Changing a minibinder against a PspA-associated domain

The target is a PspA-associated domain-containing protein from Actinomycetota.

Target sequence: MIVRISGEGQWELPDDALPEFNELDRQIESAVRAQDATGLGLALRELDARVRRQGVAIDDDDLRDSDLIIPGPDSSLQDVATMLASDDRPDGLFPG

Starting binder: MKKLSEEGEKVLLENVEKIKKGEDYLIKELSDGNTLEIRKVGPLTIRVKLFNKEKKLIAVYYFDFDHNGNLIAFTEKVKKLQ

Structure prediction before any mutation:
Amino acid sequence: MIVRISGEGQWELPDDALPEFNELDRQIESAVRAQDATGLGLALRELDARVRRQGVAIDDDDLRDSDLIIPGPDSSLQDVATMLASDDRPDGLFPG
Amino acid sequence: MKKLSEEGEKVLLENVEKIKKGEDYLIKELSDGNTLEIRKVGPLTIRVKLFNKEKKLIAVYYFDFDHNGNLIAFTEKVKKLQ
Repeated sequence: MIVRISGEGQWELPDDALPEFNELDRQIESAVRAQDATGLGLALRELDARVRRQGVAIDDDDLRDSDLIIPGPDSSLQDVATMLASDDRPDGLFPG
Repeated sequence: MKKLSEEGEKVLLENVEKIKKGEDYLIKELSDGNTLEIRKVGPLTIRVKLFNKEKKLIAVYYFDFDHNGNLIAFTEKVKKLQ
């Protein structure tokens, strides 16, 4: 799976790494519902760090499409709320 | 923007604005024979693909916006010649 972090770049994650992200996905959704900007910021920074740690960075000359676009670590609460309200992501940021 | 002429850059930026205003997908042919595909790929992200005369993908550009429509990031990916 190729994941693009908005404004940052693209990483390839093994599909068996995706379940580990479900807890962060729940934290992000909960922070948005509670309008908890501090909690959202912490969860987004952990999400960014985990993708970079567990993924393999995609080079600038590798033009493959991303399978998923997630918010960057500095995204606002409303930016994330906008992304979560999209019909193409009914189950949060990650599939599953 | 590497690989893109001044005409191409103007056409790209004009059509990114159309996509922001509600167009879903646009294809534009340039006078140099290259083609732009401009598509909204997320609620806050527009992707532009640049194809050469032989229909090969040679560059991809990403425009990321905040919820107010302000551009917050631009990413350029360019195929290197082998």

Every structure here is modeled, and every statement about binding is a prediction from that modeling, not a measurement.

Q: The starting binder is the current lead. What happens on changing its loop residue Leu57 to Phe and its strand residue Tyr62 to Trp?

A: The candidate is inferior by the score. Phe57 rests against the target's Leu63 as leucine does, and Trp62 touches the target's Gln10 as well as Arg4. However, binder Lys77 loses its hydrogen bond to Gln10, and binder Val41 leaves the target's Ile69. The larger rings may disturb neighboring contacts.

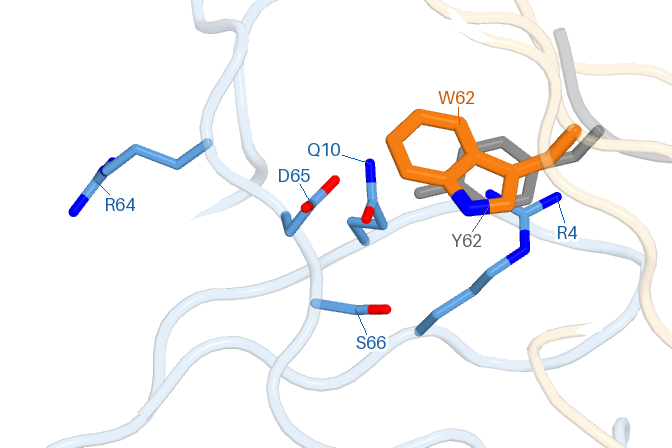
Tyr62 to Trp near the target's Arg4, Gln10 and Ser66, with the old side chain gray, the new one orange and target residues blue. Here and below, any dashes link polar atoms that lie close in one sampled model; the discussion ignores those that don't recur across predictions.

Q: What about Tyr62 to Phe with Asp64 to Leu, on the same strand?

A: The pair is predicted to destabilize the complex greatly, and the model cannot place the binder reliably. In the lead, Asp64 forms a salt bridge with the target's Arg4, touches Ser6 and hydrogen-bonds to the Gly7 backbone. Leucine can make neither polar bond, a likely cause, though Phe62 also lacks tyrosine's hydroxyl.

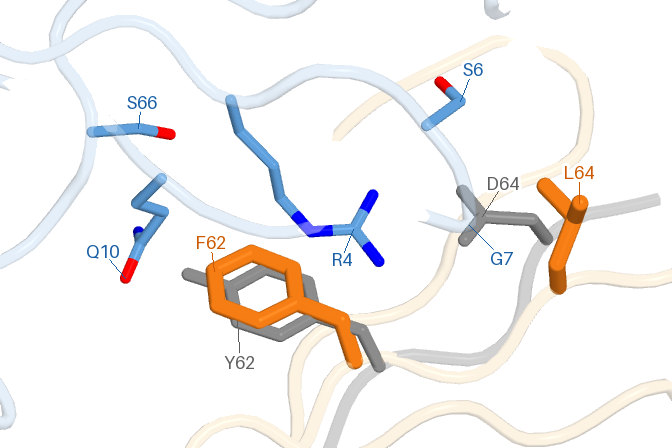
Asp64 to Leu and Tyr62 to Phe, laid onto the lead's pose near the target's Arg4, Ser6 and Gly7.

Q: How does the binder fare with Leu44 to Asn in a loop and Lys49 to Met in a strand?

A: It is less likely to bind, by the model. Leu44 lies against Asp79 and Thr82 on a target helix, which Asn44 only grazes. Met49 still touches the target's Asp65 but has no charge to keep lysine's salt bridge. Either loss could explain the result.

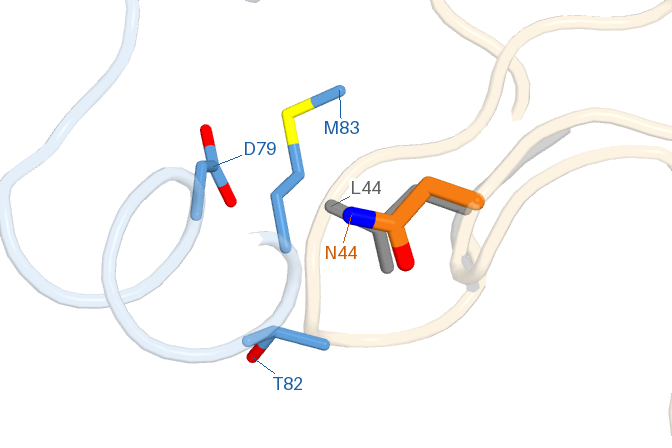
Leu44 to Asn beside the target's Asp79, Thr82 and Met83.

Q: Suppose the loop changes are Leu44 to Trp and Lys80 to Met. What follows?

A: The model predicts a less stable complex. Despite its size, Trp44 keeps only the target's Thr82, and Met80 gives up lysine's contact with the target's Asp61. Binder Lys77 also loses its hydrogen bond to Gln10 and its contact with Asp60.

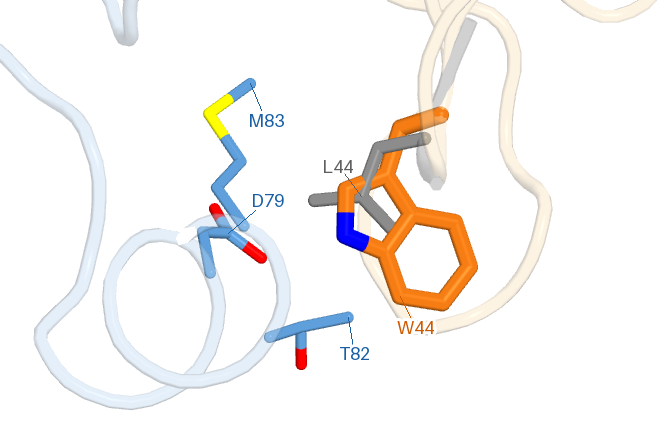
Leu44 to Trp with the target's Asp79, Thr82 and Met83.

Q: What comes of Leu44 to Gln together with Ala73 to Ile, in the binder's last strand?

A: This candidate scores as inferior to the lead. Gln44 gains a hydrogen bond to the target's Asp79 but leaves Thr82, while Ile73 presses on the target's Gly7, which alanine hardly reaches. The new bond may not repay the lost nonpolar contact, or isoleucine may crowd the target's loop.

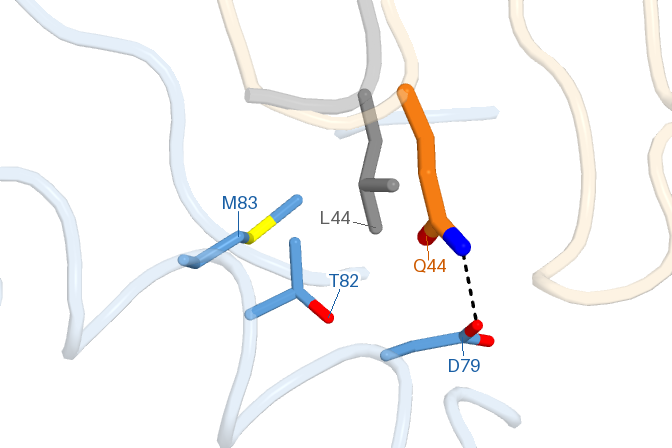
Leu44 to Gln next to the target's Asp79, Thr82 and Met83.

Q: And Leu44 to Gly with His67 to Lys, both in loops?

A: Binding becomes much less likely, by the model, which finds no dependable arrangement. In the lead, His67 touches the target's Gln78 and hydrogen-bonds to Asp79 through both backbone and side chain. Glycine removes the side chain at 44, so the pair probably weakens two holds on one target helix.

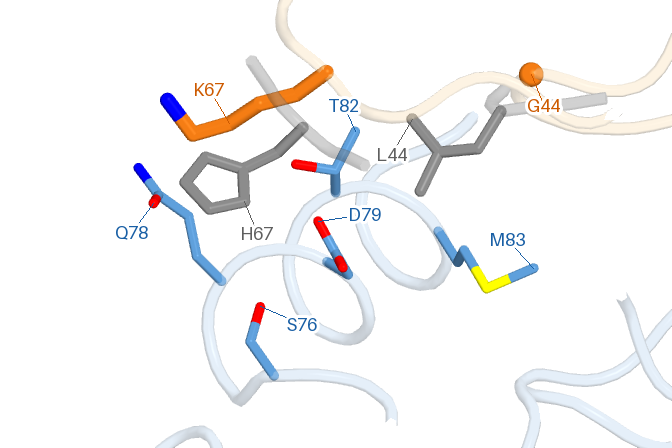
His67 to Lys and Leu44 to Gly near the target's Gln78, Asp79 and Thr82.

Q: What is the effect of Leu12 to Met, in the binder's helix, with Ala73 to Gly?

A: The pair is predicted to stabilize the complex, and the candidate becomes the current lead. Neither residue at 12 has a lasting hold on the target, and Gly73, like alanine, only skims the target's Gly7. Binder Tyr62 gains contact with Gln10 and a hydrogen bond to the Ser66 backbone, and Asp64 settles against Gly7, although Lys77 loses its bond to Gln10. Removing a methyl group may let the strands sit closer, but Met12 could also contribute.

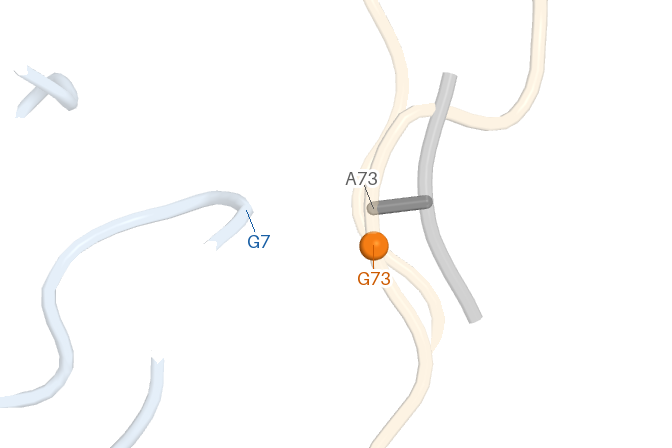
Ala73 to Gly opposite the target's Gly7.

Q: With Met12 and Gly73 carried forward, what do Asp64 to Ile and Lys80 to Gln do?

A: They make the candidate far inferior by the score, with no trustworthy placement on the target. Isoleucine cannot reproduce aspartate's bonds to the target's Arg4 and Gly7. Gln80 also removes a positive charge near the target's Asp61, but the resemblance to the Leu64 candidate points toward position 64.

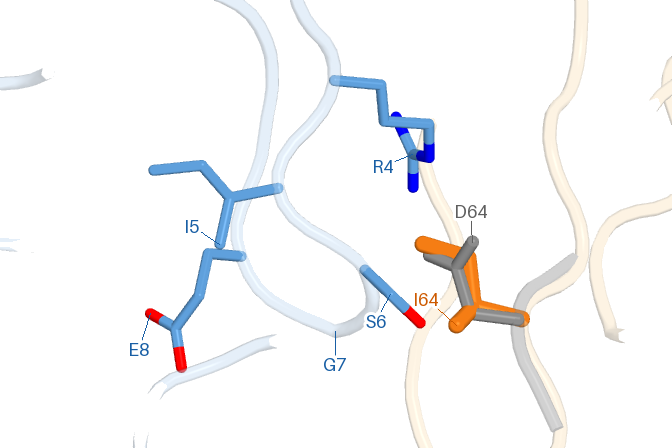
Asp64 to Ile, laid onto the lead's pose beside the target's Arg4, Ser6 and Gly7.

Q: How does Pro43 to Ala in a loop, with Val78 to Tyr in the last strand, compare?

A: Predicted stability is about the same, so the lead stays. Pro43 touches the target's Thr82, Met83 and Ser86, whereas alanine keeps only Thr82. Residue 78 still bonds to the target's Asp60 backbone to backbone, an interaction that needs no particular side chain.

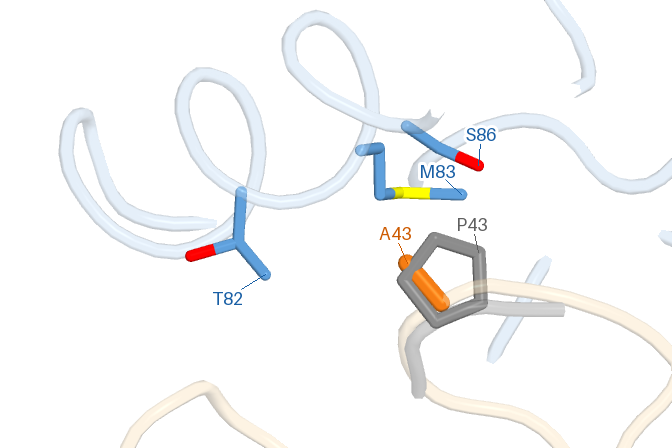
Pro43 to Ala with the target's Thr82, Met83 and Ser86.

Q: What if Leu57 changes to Ala and, in the following strand, Val60 to Ala?

A: The score is essentially level, and the lead is kept. Both original side chains lean on the target's Leu63, and both alanines scarcely reach it. Binder Tyr62 also loses its bond to the Ser66 backbone. These contacts apparently contribute little.

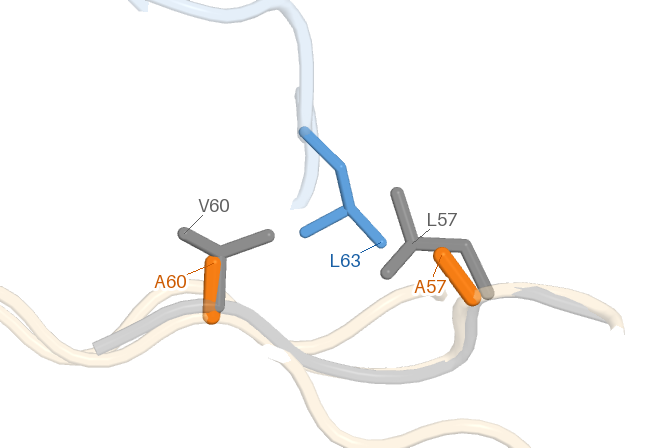
Leu57 to Ala and Val60 to Ala around the target's Leu63.

Q: Where does Leu57 to Tyr, with Lys77 to Val in the last strand, leave the binder?

A: About as likely to bind as before, by the model, so neither change is kept. Tyr57 adds a hydrogen bond to the target's Leu63 backbone. Val77 trades lysine's bond to the Asp59 backbone and contact with Asp60 for contacts with Asp61, Asp62 and Leu63, while binder Lys80 pairs with Asp60. Gains and losses may cancel.

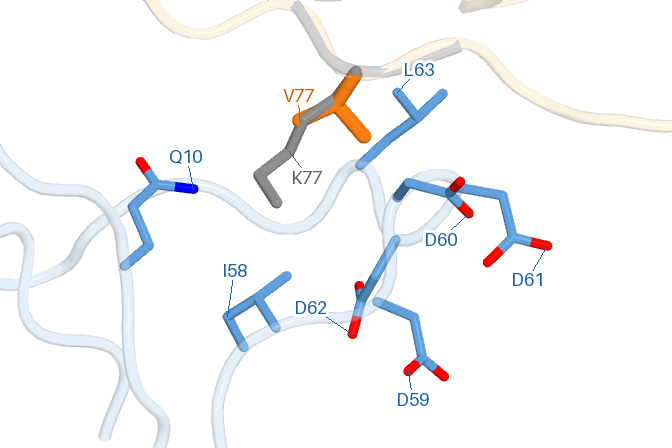
Lys77 to Val along the target's loop from Ile58 to Leu63.

Q: What results from His67 to Ile and Lys80 to Arg?

A: Modeled stability hardly moves, and the lead stands. Ile67 loses the side-chain hydrogen bond to the target's Asp79 but keeps the backbone bond and the Gln78 contact. Arg80 only brushes the target's Asp61. Histidine's own bond therefore looks dispensable here.

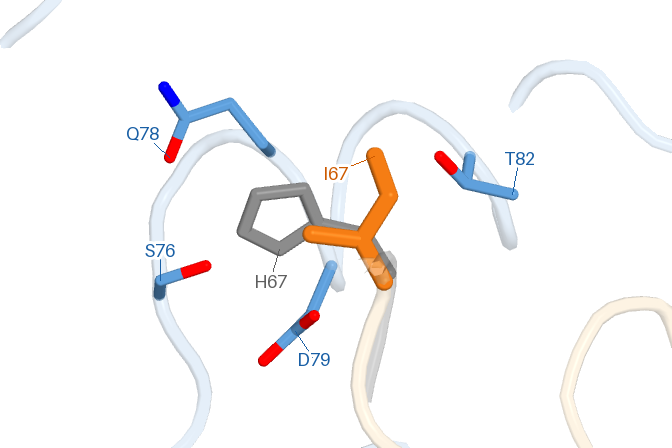
His67 to Ile near the target's Gln78 and Asp79.

Q: How do the loop changes Lys2 to Leu and Pro43 to Ser turn out?

A: They roughly tie with the lead by the score and are not adopted. Residue 2 has no regular target partner in either form. Ser43 lets go of the target's Met83 and Ser86 but touches Thr82 and hydrogen-bonds to its backbone. As with alanine, a small residue seems sufficient.

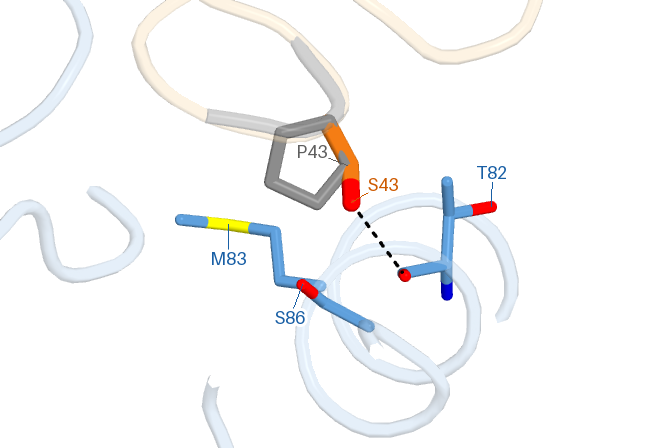
Pro43 to Ser beside the target's Thr82, Met83 and Ser86.

Q: What happens with Gly69 to Met, in a loop, and Lys77 to Arg?

A: This candidate is superior by the score and becomes the current lead. Arg77 keeps lysine's contacts with the target's Asp59 and Asp60, and also touches Ile58 and hydrogen-bonds to its backbone. Arginine's broad, positive tip can donate several hydrogen bonds, which plausibly suits this acidic loop. Met69 makes no consistent target contact, though an indirect effect remains possible.

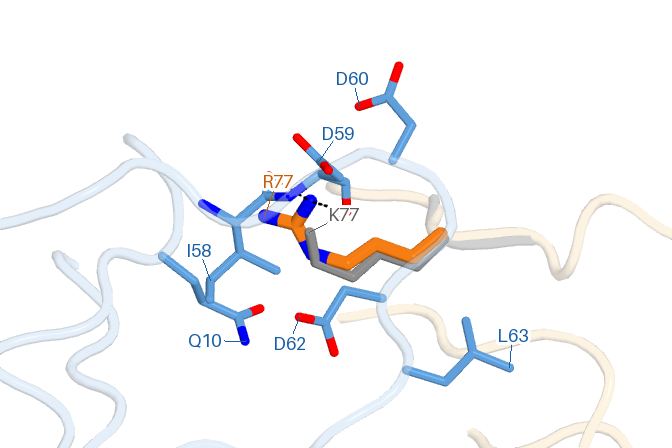
Lys77 to Arg with the target's Ile58, Asp59 and Asp60.

Q: Now that the lead carries Met69 and Arg77, what about Val60 to Leu and Gly73 to Glu?

A: The complex is predicted to be strongly destabilized. Leu60 touches the target's Leu63 just as valine does, while Glu73 pushes against the target's Gly7. No contact loss explains the drop. Crowding at 73 would fit the isoleucine and glycine results, but each comes with a second change.

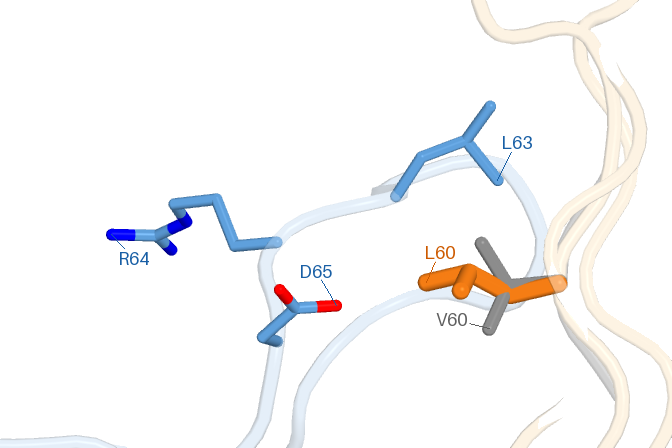
Val60 to Leu near the target's Leu63, Arg64 and Asp65.

Q: What do His67 to Lys and Arg77 to Lys produce?

A: A binder that is less likely to bind, by the model. Lys77 loses the bonds to the target's Ile58 and Asp59 backbones and bonds to the Asp62 backbone instead. Lys67 keeps the Gln78 contact and its backbone bond to Asp79, but not the side-chain bond. Since Ile67 loses that bond without evident cost, giving up arginine is the likelier cause.

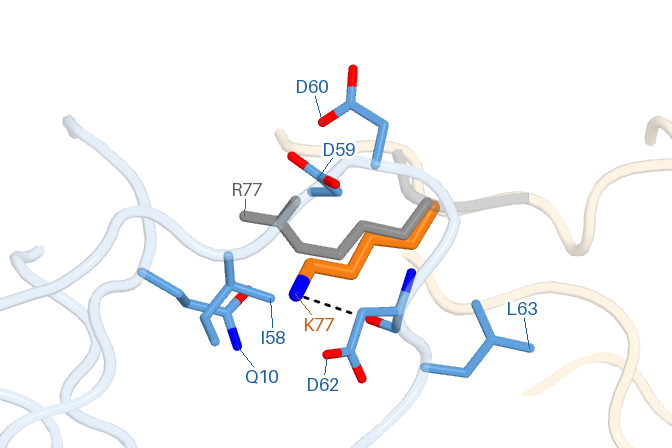
Arg77 to Lys alongside the target's Ile58, Asp59, Asp60 and Asp62.

Q: How does the lead respond to Pro43 to Val and Asp64 to Tyr?

A: The result is far inferior by the score. Val43 preserves all of proline's contacts. Tyr64 hydrogen-bonds to the target's Arg4, but the salt bridge and the bond to the Gly7 backbone vanish, and binder Arg77 comes close to the like-charged Arg4. A neutral hydroxyl seems a poor substitute for aspartate's charge.

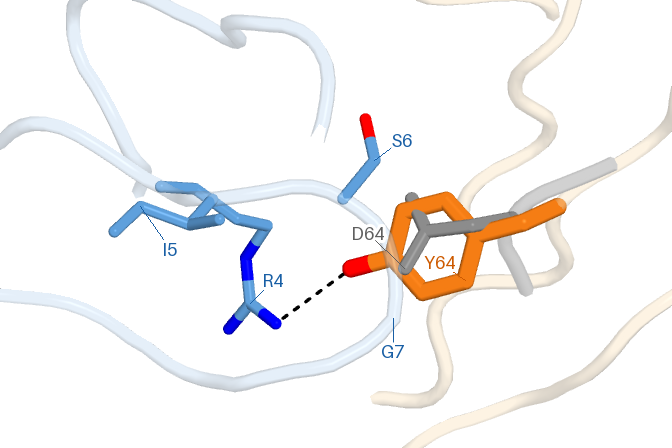
Asp64 to Tyr with the target's Arg4, Ser6 and Gly7.

Q: What about the strand neighbors, Lys40 to Arg and Val41 to Ile?

A: Predicted binding is much the same, and the lead remains. Residue 40 has no persistent target contact, and Ile41 meets the target's Ile69 as valine does. Binder Arg77 and Lys80 gain salt bridges with Asp60 and Asp61, and Tyr62 moves its hydrogen bond from Ser66 to Gln10, without net benefit.

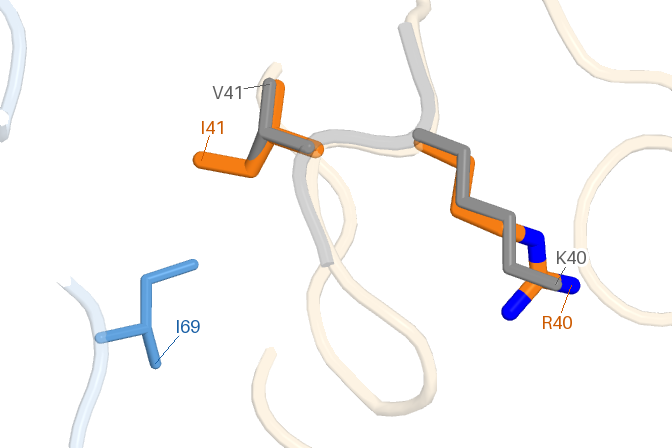
Val41 to Ile and Lys40 to Arg near the target's Ile69.

Q: What is the effect of Val60 to Tyr with Val78 to Asn?

A: The changes are predicted to stabilize the complex, giving a new lead. Tyr60 keeps the contact with the target's Leu63, extends to Arg64, and hydrogen-bonds to Gln10 and the Arg64 backbone. Asn78 retains the backbone bond to Asp60, and binder Lys80 gains a salt bridge with Asp61. Tyrosine probably helps by reaching polar partners unavailable to alanine, valine or leucine, though it is not tested alone.

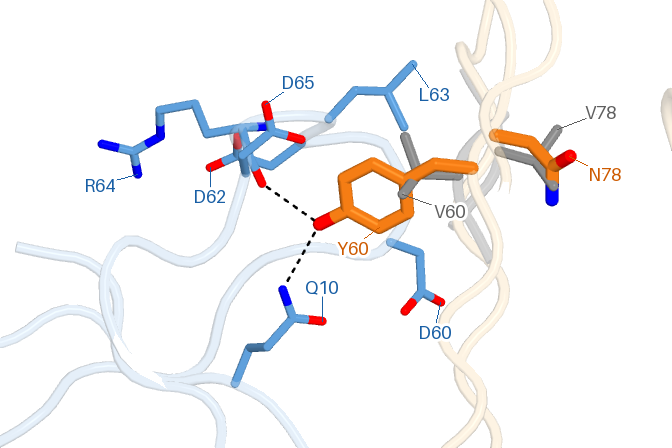
Val60 to Tyr and Val78 to Asn among the target's Gln10, Asp60, Leu63 and Arg64.

This last lead is the best design overall, far superior to the start by the score and with a confidently modeled interface. It carries Met12, Tyr60, Met69, Gly73, Arg77 and Asn78.

Final binder: MKKLSEEGEKVMLENVEKIKKGEDYLIKELSDGNTLEIRKVGPLTIRVKLFNKEKKLIAYYYFDFDHNMNLIGFTERNKKLQ

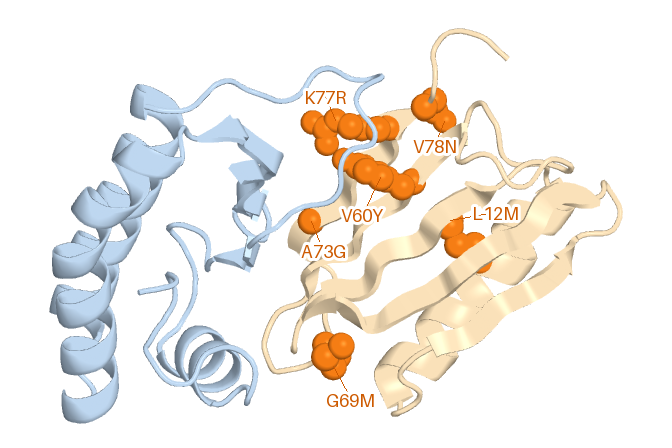
The whole final complex, with the target pale blue, the binder pale orange and side chains that differ from the start as orange spheres.

Because every candidate pairs two changes, the preferences of single positions are inferences. The predictions most clearly favor Asp64 in the binder, facing the target's Arg4 and Gly7 backbone, with tiny Gly73 nearby. Along the target's acidic loop they favor Arg77 for backbone hydrogen bonds, and Tyr60 and Tyr62 for ring contacts and polar bonds around Gln10, Arg64 and Ser66. The favored design also keeps positive Arg47 and Lys49 against the target's Asp65, and Lys80 against Asp61.

At the target's helix, the predictions favor a medium-sized nonpolar Leu44 against Asp79 and Thr82, with residue 67 bonding through its backbone to Asp79. Binder positions 43, 57 and 78 appear more tolerant. The changes to avoid, by the model, are removing the negative charge at 64, adding bulk at 73, and making residue 44 polar, tiny or very large.